Target, an Impact N-terminal domain-containing protein from Mycoplasmopsis: MFITKELIVKKSRFVSHLIDLSHMKIENVNAEVKSIINNFKIKNKKASHVVYGFIYNKNNTEIIGFSDDKEPKNTAGKPIYELLKLKNKNNLLIVIVRFYGGIKLGSGGLIKAYRQSANLLFSE

Starting nanobody (VHH): QLQLVESGGGLVQAGGSLRLSCTASGSADNMGWFRQGPGKEREFVAVIIISAGLTYYVDSVKGRFTISRDNAKNTLYLQMNSLKSEDTAVYYCAAVTLYGRNKPYWGKGTRVTVSS

The two are predicted to dock like this:
């Protein structure tokens, strides 16, 4: 199932998306993720950043990836990937679209915001 | 509480077409179709991600099925063309809301039978 959640931190809006890769026929997961991210960017032209993290398992081989999309290094994509790993998740892509609100969060604030935004996708 | 009501299922000859509908009692962001064939697990068919303007299909239905949504009517559609016997299943509408629970809301399903 595909899940979408929203978080507002210091006027920035973070829209997180959980995408289940297990239901897709994927030959090259990096190419598929690149295509998905490009579509997000086309549809969200006003977004400041479109970041992601994923874990994909095929034939007992794990492939992972993440991207900060011009956020400071390791402040967005890596926190997302680490959350997936901590929760022992497989075959999931998380995409977070950020709309900058005019207040800077700093590197620590960004890490916390992206982790919290991703964590909403698993709240019950 | 979001309620989903499917319609449009029935008996159709192989190669034929059906259009499924799912009316939602309120707004949802992600809506999609799943199906469960005889003796099989429920499987993903298609989804619309409204906030991203994206659609996805399972490979077995690409080029034959089209998912669409009428936002004014809160209605999701699945146009099914070139139907095959392997498409025989109960088709379920599913939805997730932005501010509700993470678990999806499910409809009761509509039966599609494709005869040879």
């Amino acid at each position: 199932m595909f899940i979408t959640k929203e978080l507002i931190v210091k006027k920035s809006r973070f829209v997180s998306h959980l995408i289940d890769l297990s239901h897709m026929k994927i030959e090259n997961v990096n190419a598929e993720v690149k295509s998905i991210i490009n579509n997000f960017k086309i549809k969200n032209k006003k977004a400041s950043h479109v970041v992601y993290g994923f874990i994909y398992n095929k034939n007992n081989t794990e492939i992972i990836g993440f991207s900060d999309d011009k956020e400071p290094k390791n402040t967005a994509g890596k926190p997302i990937y680490e959350l997936l790993k901590l929760k022992n998740k497989n075959n999931l892509l998380i995409v977070i679209v950020r709309f900058y609100g005019g207040i800077k969060l700093g590197s620590g604030g960004l890490i916390k915001a992206y982790r919290q935004s991703a964590n909403l996708l698993f709240s019950e | 509480q979001l309620q989903l009501v499917e319609s449009g299922g029935g008996l159709v000859q192989a190669g034929g077409s059906l259009r499924l509908s799912c009316t939602a009692s309120g707004s949802a962001d992600n809506m999609g179709w799943f199906r469960q064939g005889p003796g099989k697990e429920r499987e993903f068919v298609a989804v619309i991600i409204i906030s991203a303007g994206l659609t996805y299909y399972v490979d077995s239905v690409k080029g034959r099925f089209t998912i669409s949504r009428d936002n004014a009517k809160n209605t999701l559609y699945l146009q099914m063309n070139s139907l095959k016997s392997e498409d025989t299943a109960v088709y379920y509408c599913a939805a997730v809301t932005l501010y509700g629970r993470n678990k999806p809301y499910w409809g009761k399903g509509t039966r599609v039978t494709v005869s040879s």

The site ran along the target's N-terminus, from Met1 and Phe2 into the strand Ile3 to Glu6. It also took in His23 to Lys25, a helix around Phe40, and the C-terminal stretch from Leu120 onward. Numbering is sequential along each chain, not by an antibody scheme. All structures were modelled, and the effects on binding were calculated from them rather than measured.

The first design, N102S, was a far better predicted binder than the start and became the working design. The binder's Asn102 had hydrogen-bonded to target Lys5 and the backbone of Leu120, Leu121 and Ser123. Serine gave up the Lys5 and Leu120 bonds, but packed against Ile3, Leu121 and Phe122 and added a main-chain bond with Ser123. The shorter side chain probably let the loop settle closer to the target's C-terminal end.

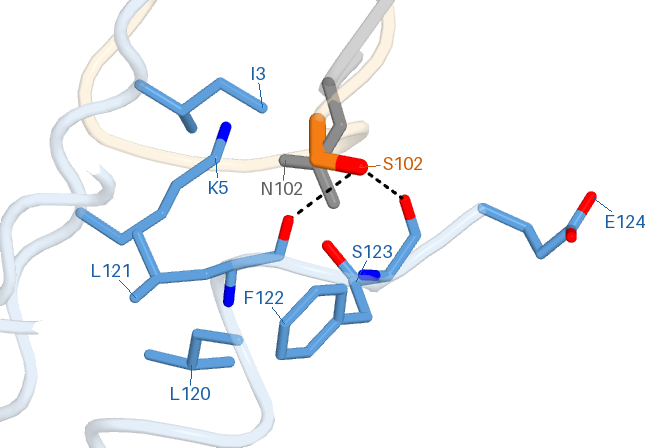
N102S, with the old side chain gray, the new one orange and target residues blue, including Ile3, Lys5 and Leu120 to Glu124. Dashes in these pictures mark polar contacts in a single prediction; some don't hold up in repeat predictions, and the text doesn't count them.

V47I with L98V was strongly disfavored by the calculation. Binder residue 47 still touched target Phe2, and Val98 lay along the target strand, but without leucine's main-chain bond to Glu6. Elsewhere, the binder gained contacts with His17, Ile19 and Asn44 and lost others with Met1, Phe2 and Lys43. That suggested a shifted fit, for which either replacement could have been responsible.

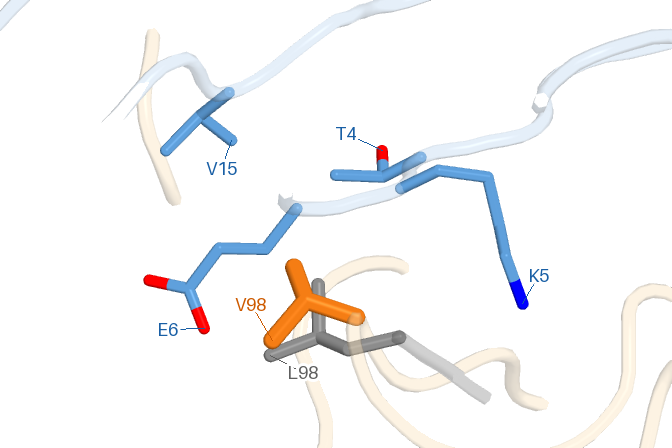
L98V beside target Thr4, Lys5, Glu6 and Val15.

L98F alone made the nanobody far less likely to bind, by the model. Leucine had rested on target Thr4 and Lys5 while its backbone paired with Glu6. With phenylalanine, no reliable complex emerged, perhaps because a rigid ring fitted poorly beside the strand.

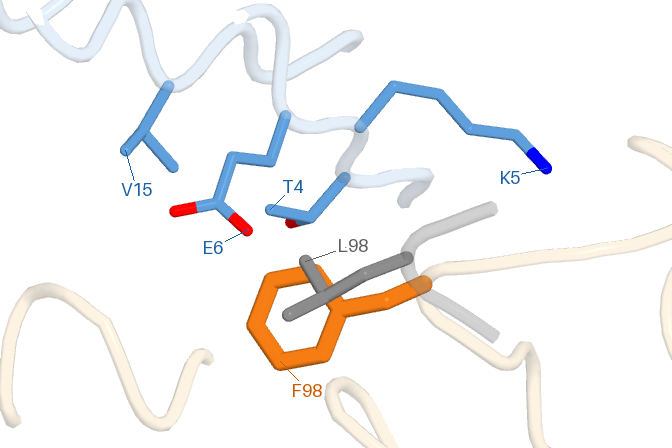
L98F near target Thr4 to Glu6 and Val15.

Combining V96I and P104V gave a much poorer predicted binder. Both original residues had contacted target Met1, with Val96 also reaching Ile3, and the variant could not be placed with confidence. Both replacements were hydrophobic, so extra bulk or the loss of proline's backbone constraint may have mattered.

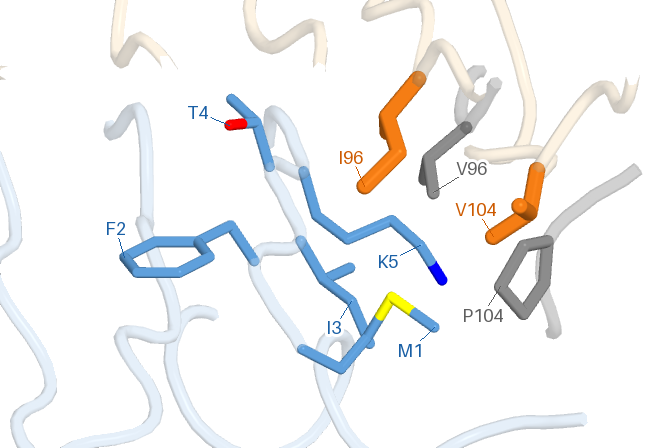
V96I and P104V with target Met1 to Lys5.

The calculation favored R101S, which was carried forward. Serine kept arginine's backbone hydrogen bond to target Lys5. The binder's Ser102 gained a bond to the target's Leu120 backbone, while its Ala94 eased away from Met1. Since the contact at 101 used only the backbone, a long, positive side chain near a lysine was plausibly a burden.

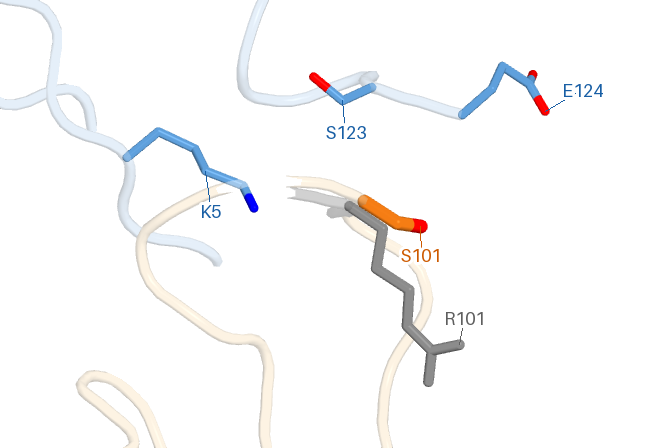
R101S with target Lys5, Ser123 and Glu124.

A design with S51L and S102F was much less likely to bind, according to the model, which found no convincing arrangement for it. Binder Ser51 had made a backbone bond to target Asn44, and Ser102 had bonded to the backbone of Leu120, Leu121 and Ser123. A phenyl ring could have disrupted that close polar network, though its effect was not separated from that of S51L.

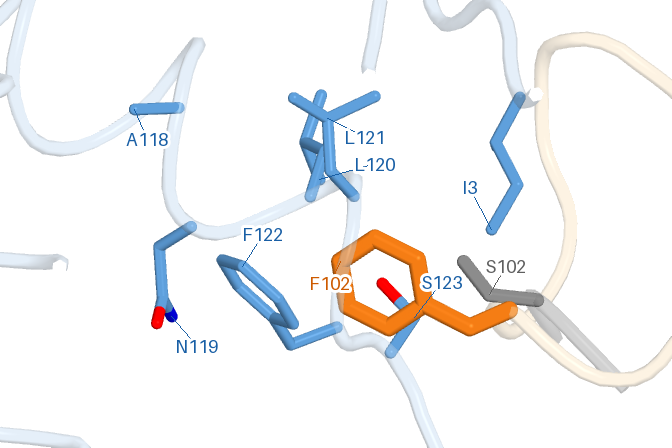
S102F laid onto the earlier design's pose, with target Ile3 and Ala118 to Ser123.

A94K produced a far poorer predicted binder. Alanine had only grazed target Met1, and the lysine variant had no dependable binding mode. A long, charged side chain probably lacked room there, or disturbed the base of the binder's long loop.

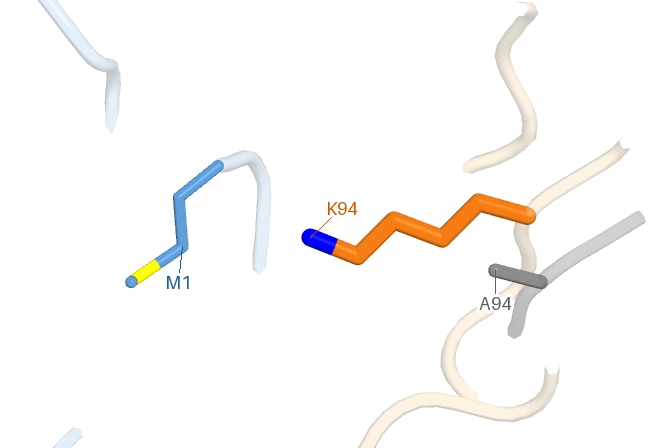
A94K next to target Met1.

I49Q together with S101W was heavily disfavored by the calculation. Binder Ile49 had lightly touched target Phe2, His17 and Ile19, and Ser101 had bonded to Lys5 through its backbone. The new complex was too uncertain to interpret. Added polarity in a largely hydrophobic spot and added bulk in the loop were both possible causes.

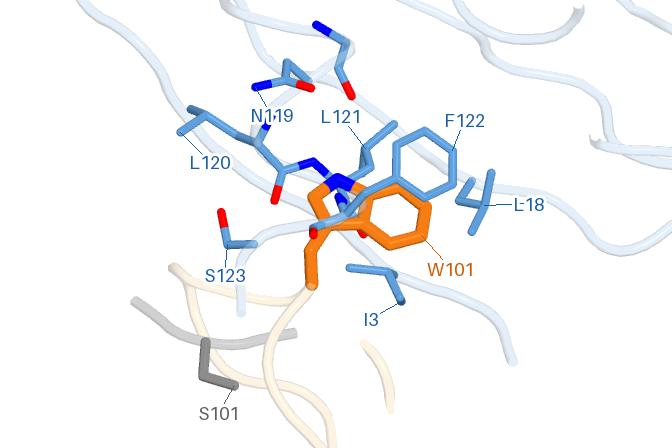
S101W overlaid on the earlier design's pose, with target Ile3, Leu18 and Ala118 to Ser123.

With L98Y, modelled binding became far less likely. Tyrosine kept leucine's packing against target Thr4 and Glu6 but lost that against Lys5. Alongside the phenylalanine result, this suggested that the strand suited leucine's flexible, aliphatic shape better than a flat ring.

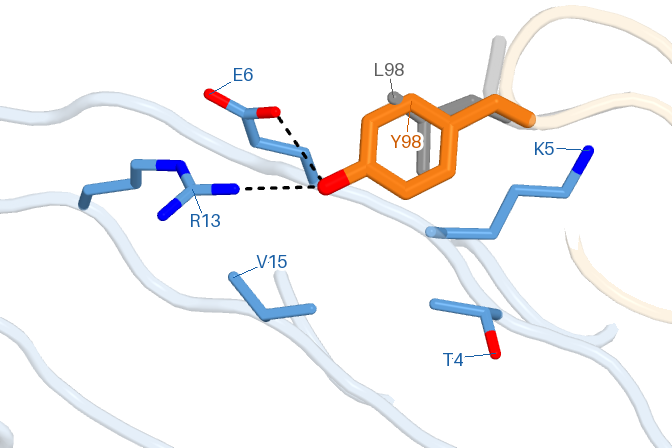
L98Y with target Thr4 to Glu6, Arg13 and Val15.

T97S left predicted binding about the same, so the working design kept threonine. Either residue made the backbone bond to target Lys5, which may be why the methyl group mattered little. Binder Asp59 lost its packing against target Lys25 at no evident cost.

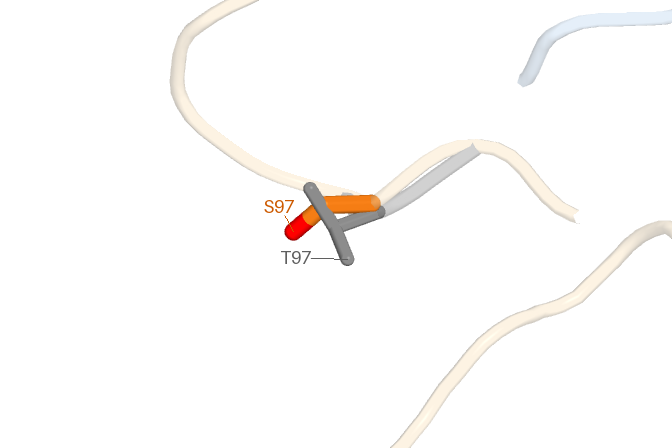
T97S, with no target residue close enough to be drawn.

The pair S101V and S102W yielded a much poorer predicted binder, with no trustworthy placement on the target. The serines had bonded to target Lys5 and the C-terminal backbone. Tryptophan at 102 probably crowded that close approach, although valine at 101 may have contributed.

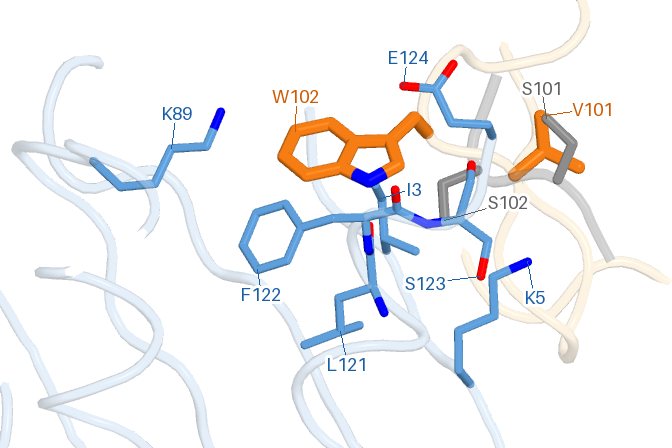
S102W and S101V laid onto the earlier design's pose, with target Ile3, Lys5 and Leu121 to Glu124.

D29S with S51Y was more likely to bind, by the model, and both joined the working design. Binder Asp29 had made no stable contact, whereas Ser29 packed against target Thr4 and bonded to its backbone, and neighboring Asn30 gained the same interactions. Tyr51 lost serine's backbone bond to target Asn44 and only brushed Thr4, His17 and Asn44. The closer hold on Thr4 was a plausible explanation, but neither replacement was tested alone.

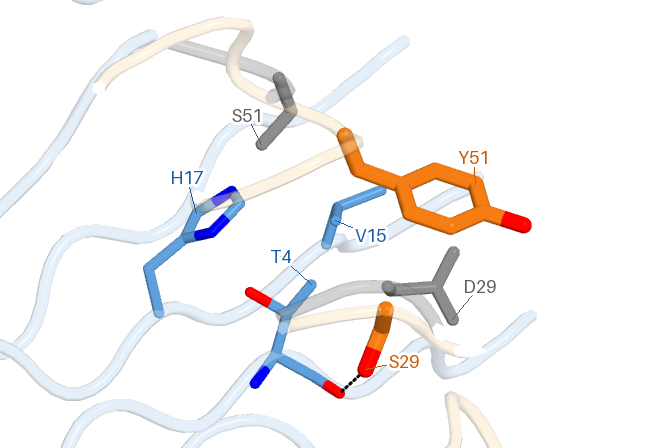
S51Y and D29S with target Thr4, Val15 and His17.

The calculation strongly disfavored L54T. Leucine had spread across Asn39, Phe40 and Lys43 on the target helix, while threonine scarcely reached Lys43. Binder Ile49 also lost its packing against target Phe2, as did Asn30 against Thr4, though Asn30 gained a bond to the Phe2 backbone. Threonine was presumably too short and polar to cover the helix face.

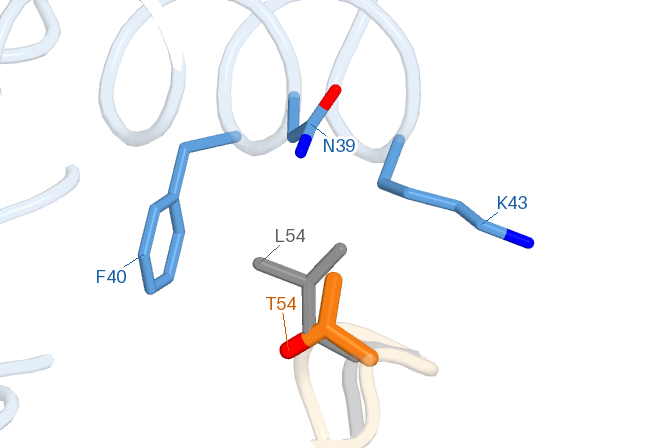
L54T against target Asn39, Phe40 and Lys43.

N30E plus Y99E made a far poorer predicted binder, whose position could not be settled. Binder Asn30 had lain against target Phe2 to Thr4 and hydrogen-bonded to Thr4, while Tyr99 had packed against and bonded to Glu6. Glutamate at 30 would lose the amide donor, and at 99 it would face another negative charge, so either could have hurt.

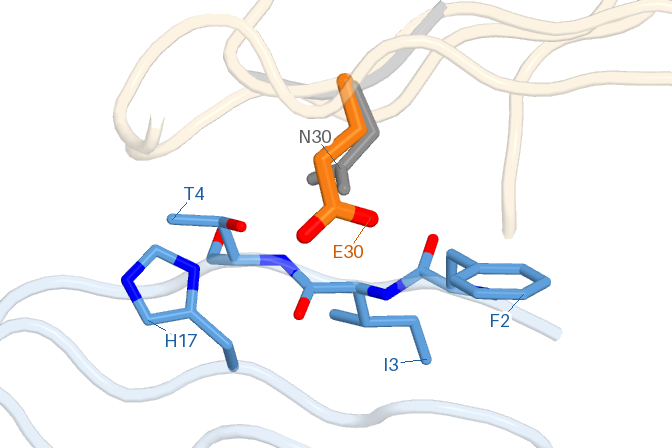
N30E overlaid on the earlier design's pose, with target Phe2 to Thr4 and His17.

V47K left the design much less likely to bind in the model. Valine had sat against target Phe2, a ring also contacted by the binder's Phe44 and Tyr56. No credible complex was obtained with lysine, probably because it put a charge into this hydrophobic cluster.

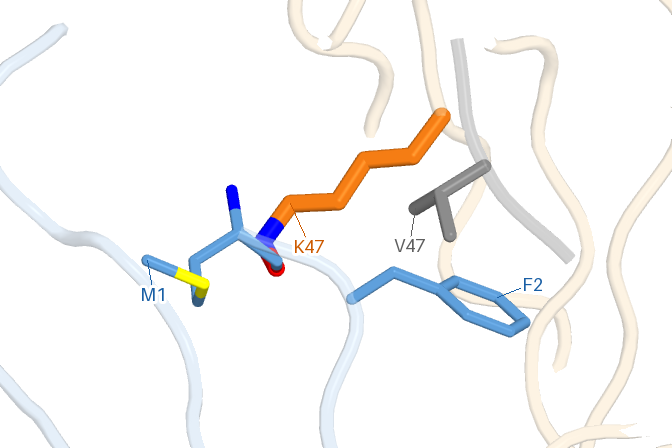
V47K beside target Met1 and Phe2.

G53D with L98E was sharply disfavored by the calculation. Binder Gly53 had just skimmed target Lys43, and Leu98 had covered Thr4 to Glu6. The variant gave no reliable geometry. Glutamate may have been repelled by target Glu6, or the binder's loop may have needed glycine's flexibility.

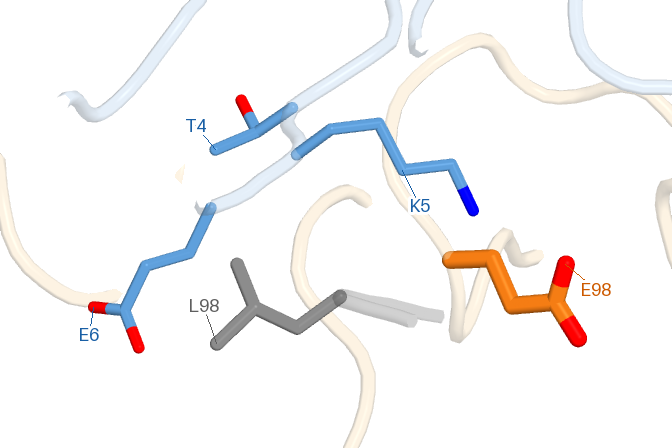
L98E along target Thr4, Lys5 and Glu6.

Y99L was a poorer predicted binder and was not kept. Leucine made a backbone bond to target Lys5 but lost tyrosine's packing and hydrogen bond with Glu6. That acidic residue apparently suited a partner able to both cover it and donate a bond.

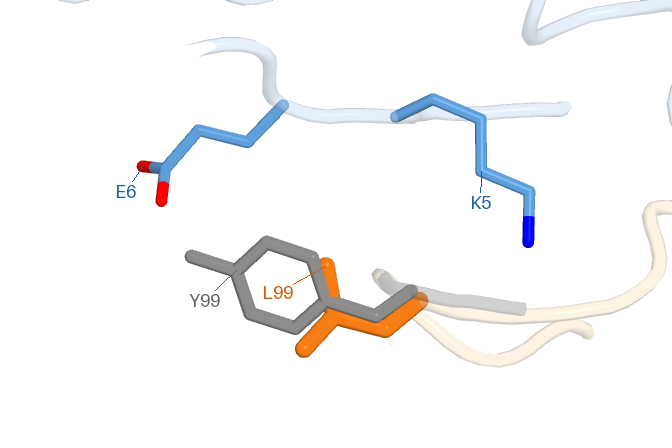
Y99L with target Lys5 and Glu6.

The best design overall carried D29S, S51Y, R101S and N102S. It was a far better predicted binder than the start, with a confidently modelled interface that included a salt bridge from binder Lys103 to target Glu124.

Its sequence: QLQLVESGGGLVQAGGSLRLSCTASGSASNMGWFRQGPGKEREFVAVIIIYAGLTYYVDSVKGRFTISRDNAKNTLYLQMNSLKSEDTAVYYCAAVTLYGSSKPYWGKGTRVTVSS

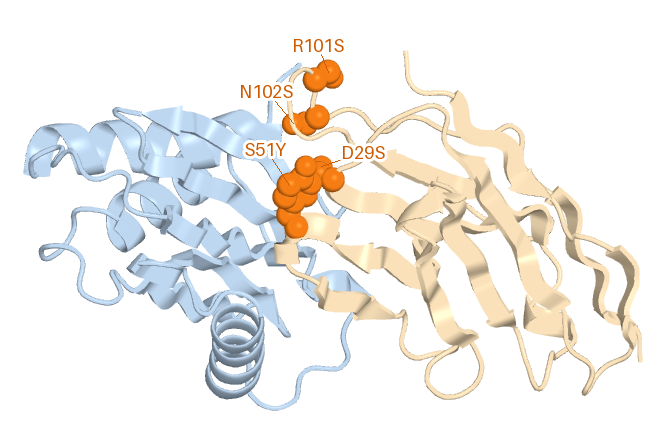
The final complex, with the target pale blue, the binder pale orange and side chains that differ from the start as orange spheres.

Overall, the predictions favored a binder that followed the target's N-terminal strand through backbone hydrogen bonds from residues 97 to 101, with leucine at 98 and tyrosine at 99 facing Glu6. They preferred small serines at 101 and 102, the latter tucked against the target's C-terminal backbone. In the best design, compact polar residues at 29 and 30 held target Thr4. Hydrophobic side chains covered much of the rest: binder Phe44, Val47, Ile49 and Tyr56 around Phe2, binder Phe34, Val96 and Pro104 over Met1 and Ile3, and binder Leu54 on the Phe40 helix.

Single replacements argued against aromatic rings at 98, lysine at 47 or 94, a short polar residue at 54 and leucine at 99. Bulky residues at 101 and 102 and acidic ones facing the target strand also looked worth avoiding, though that evidence came largely from paired replacements.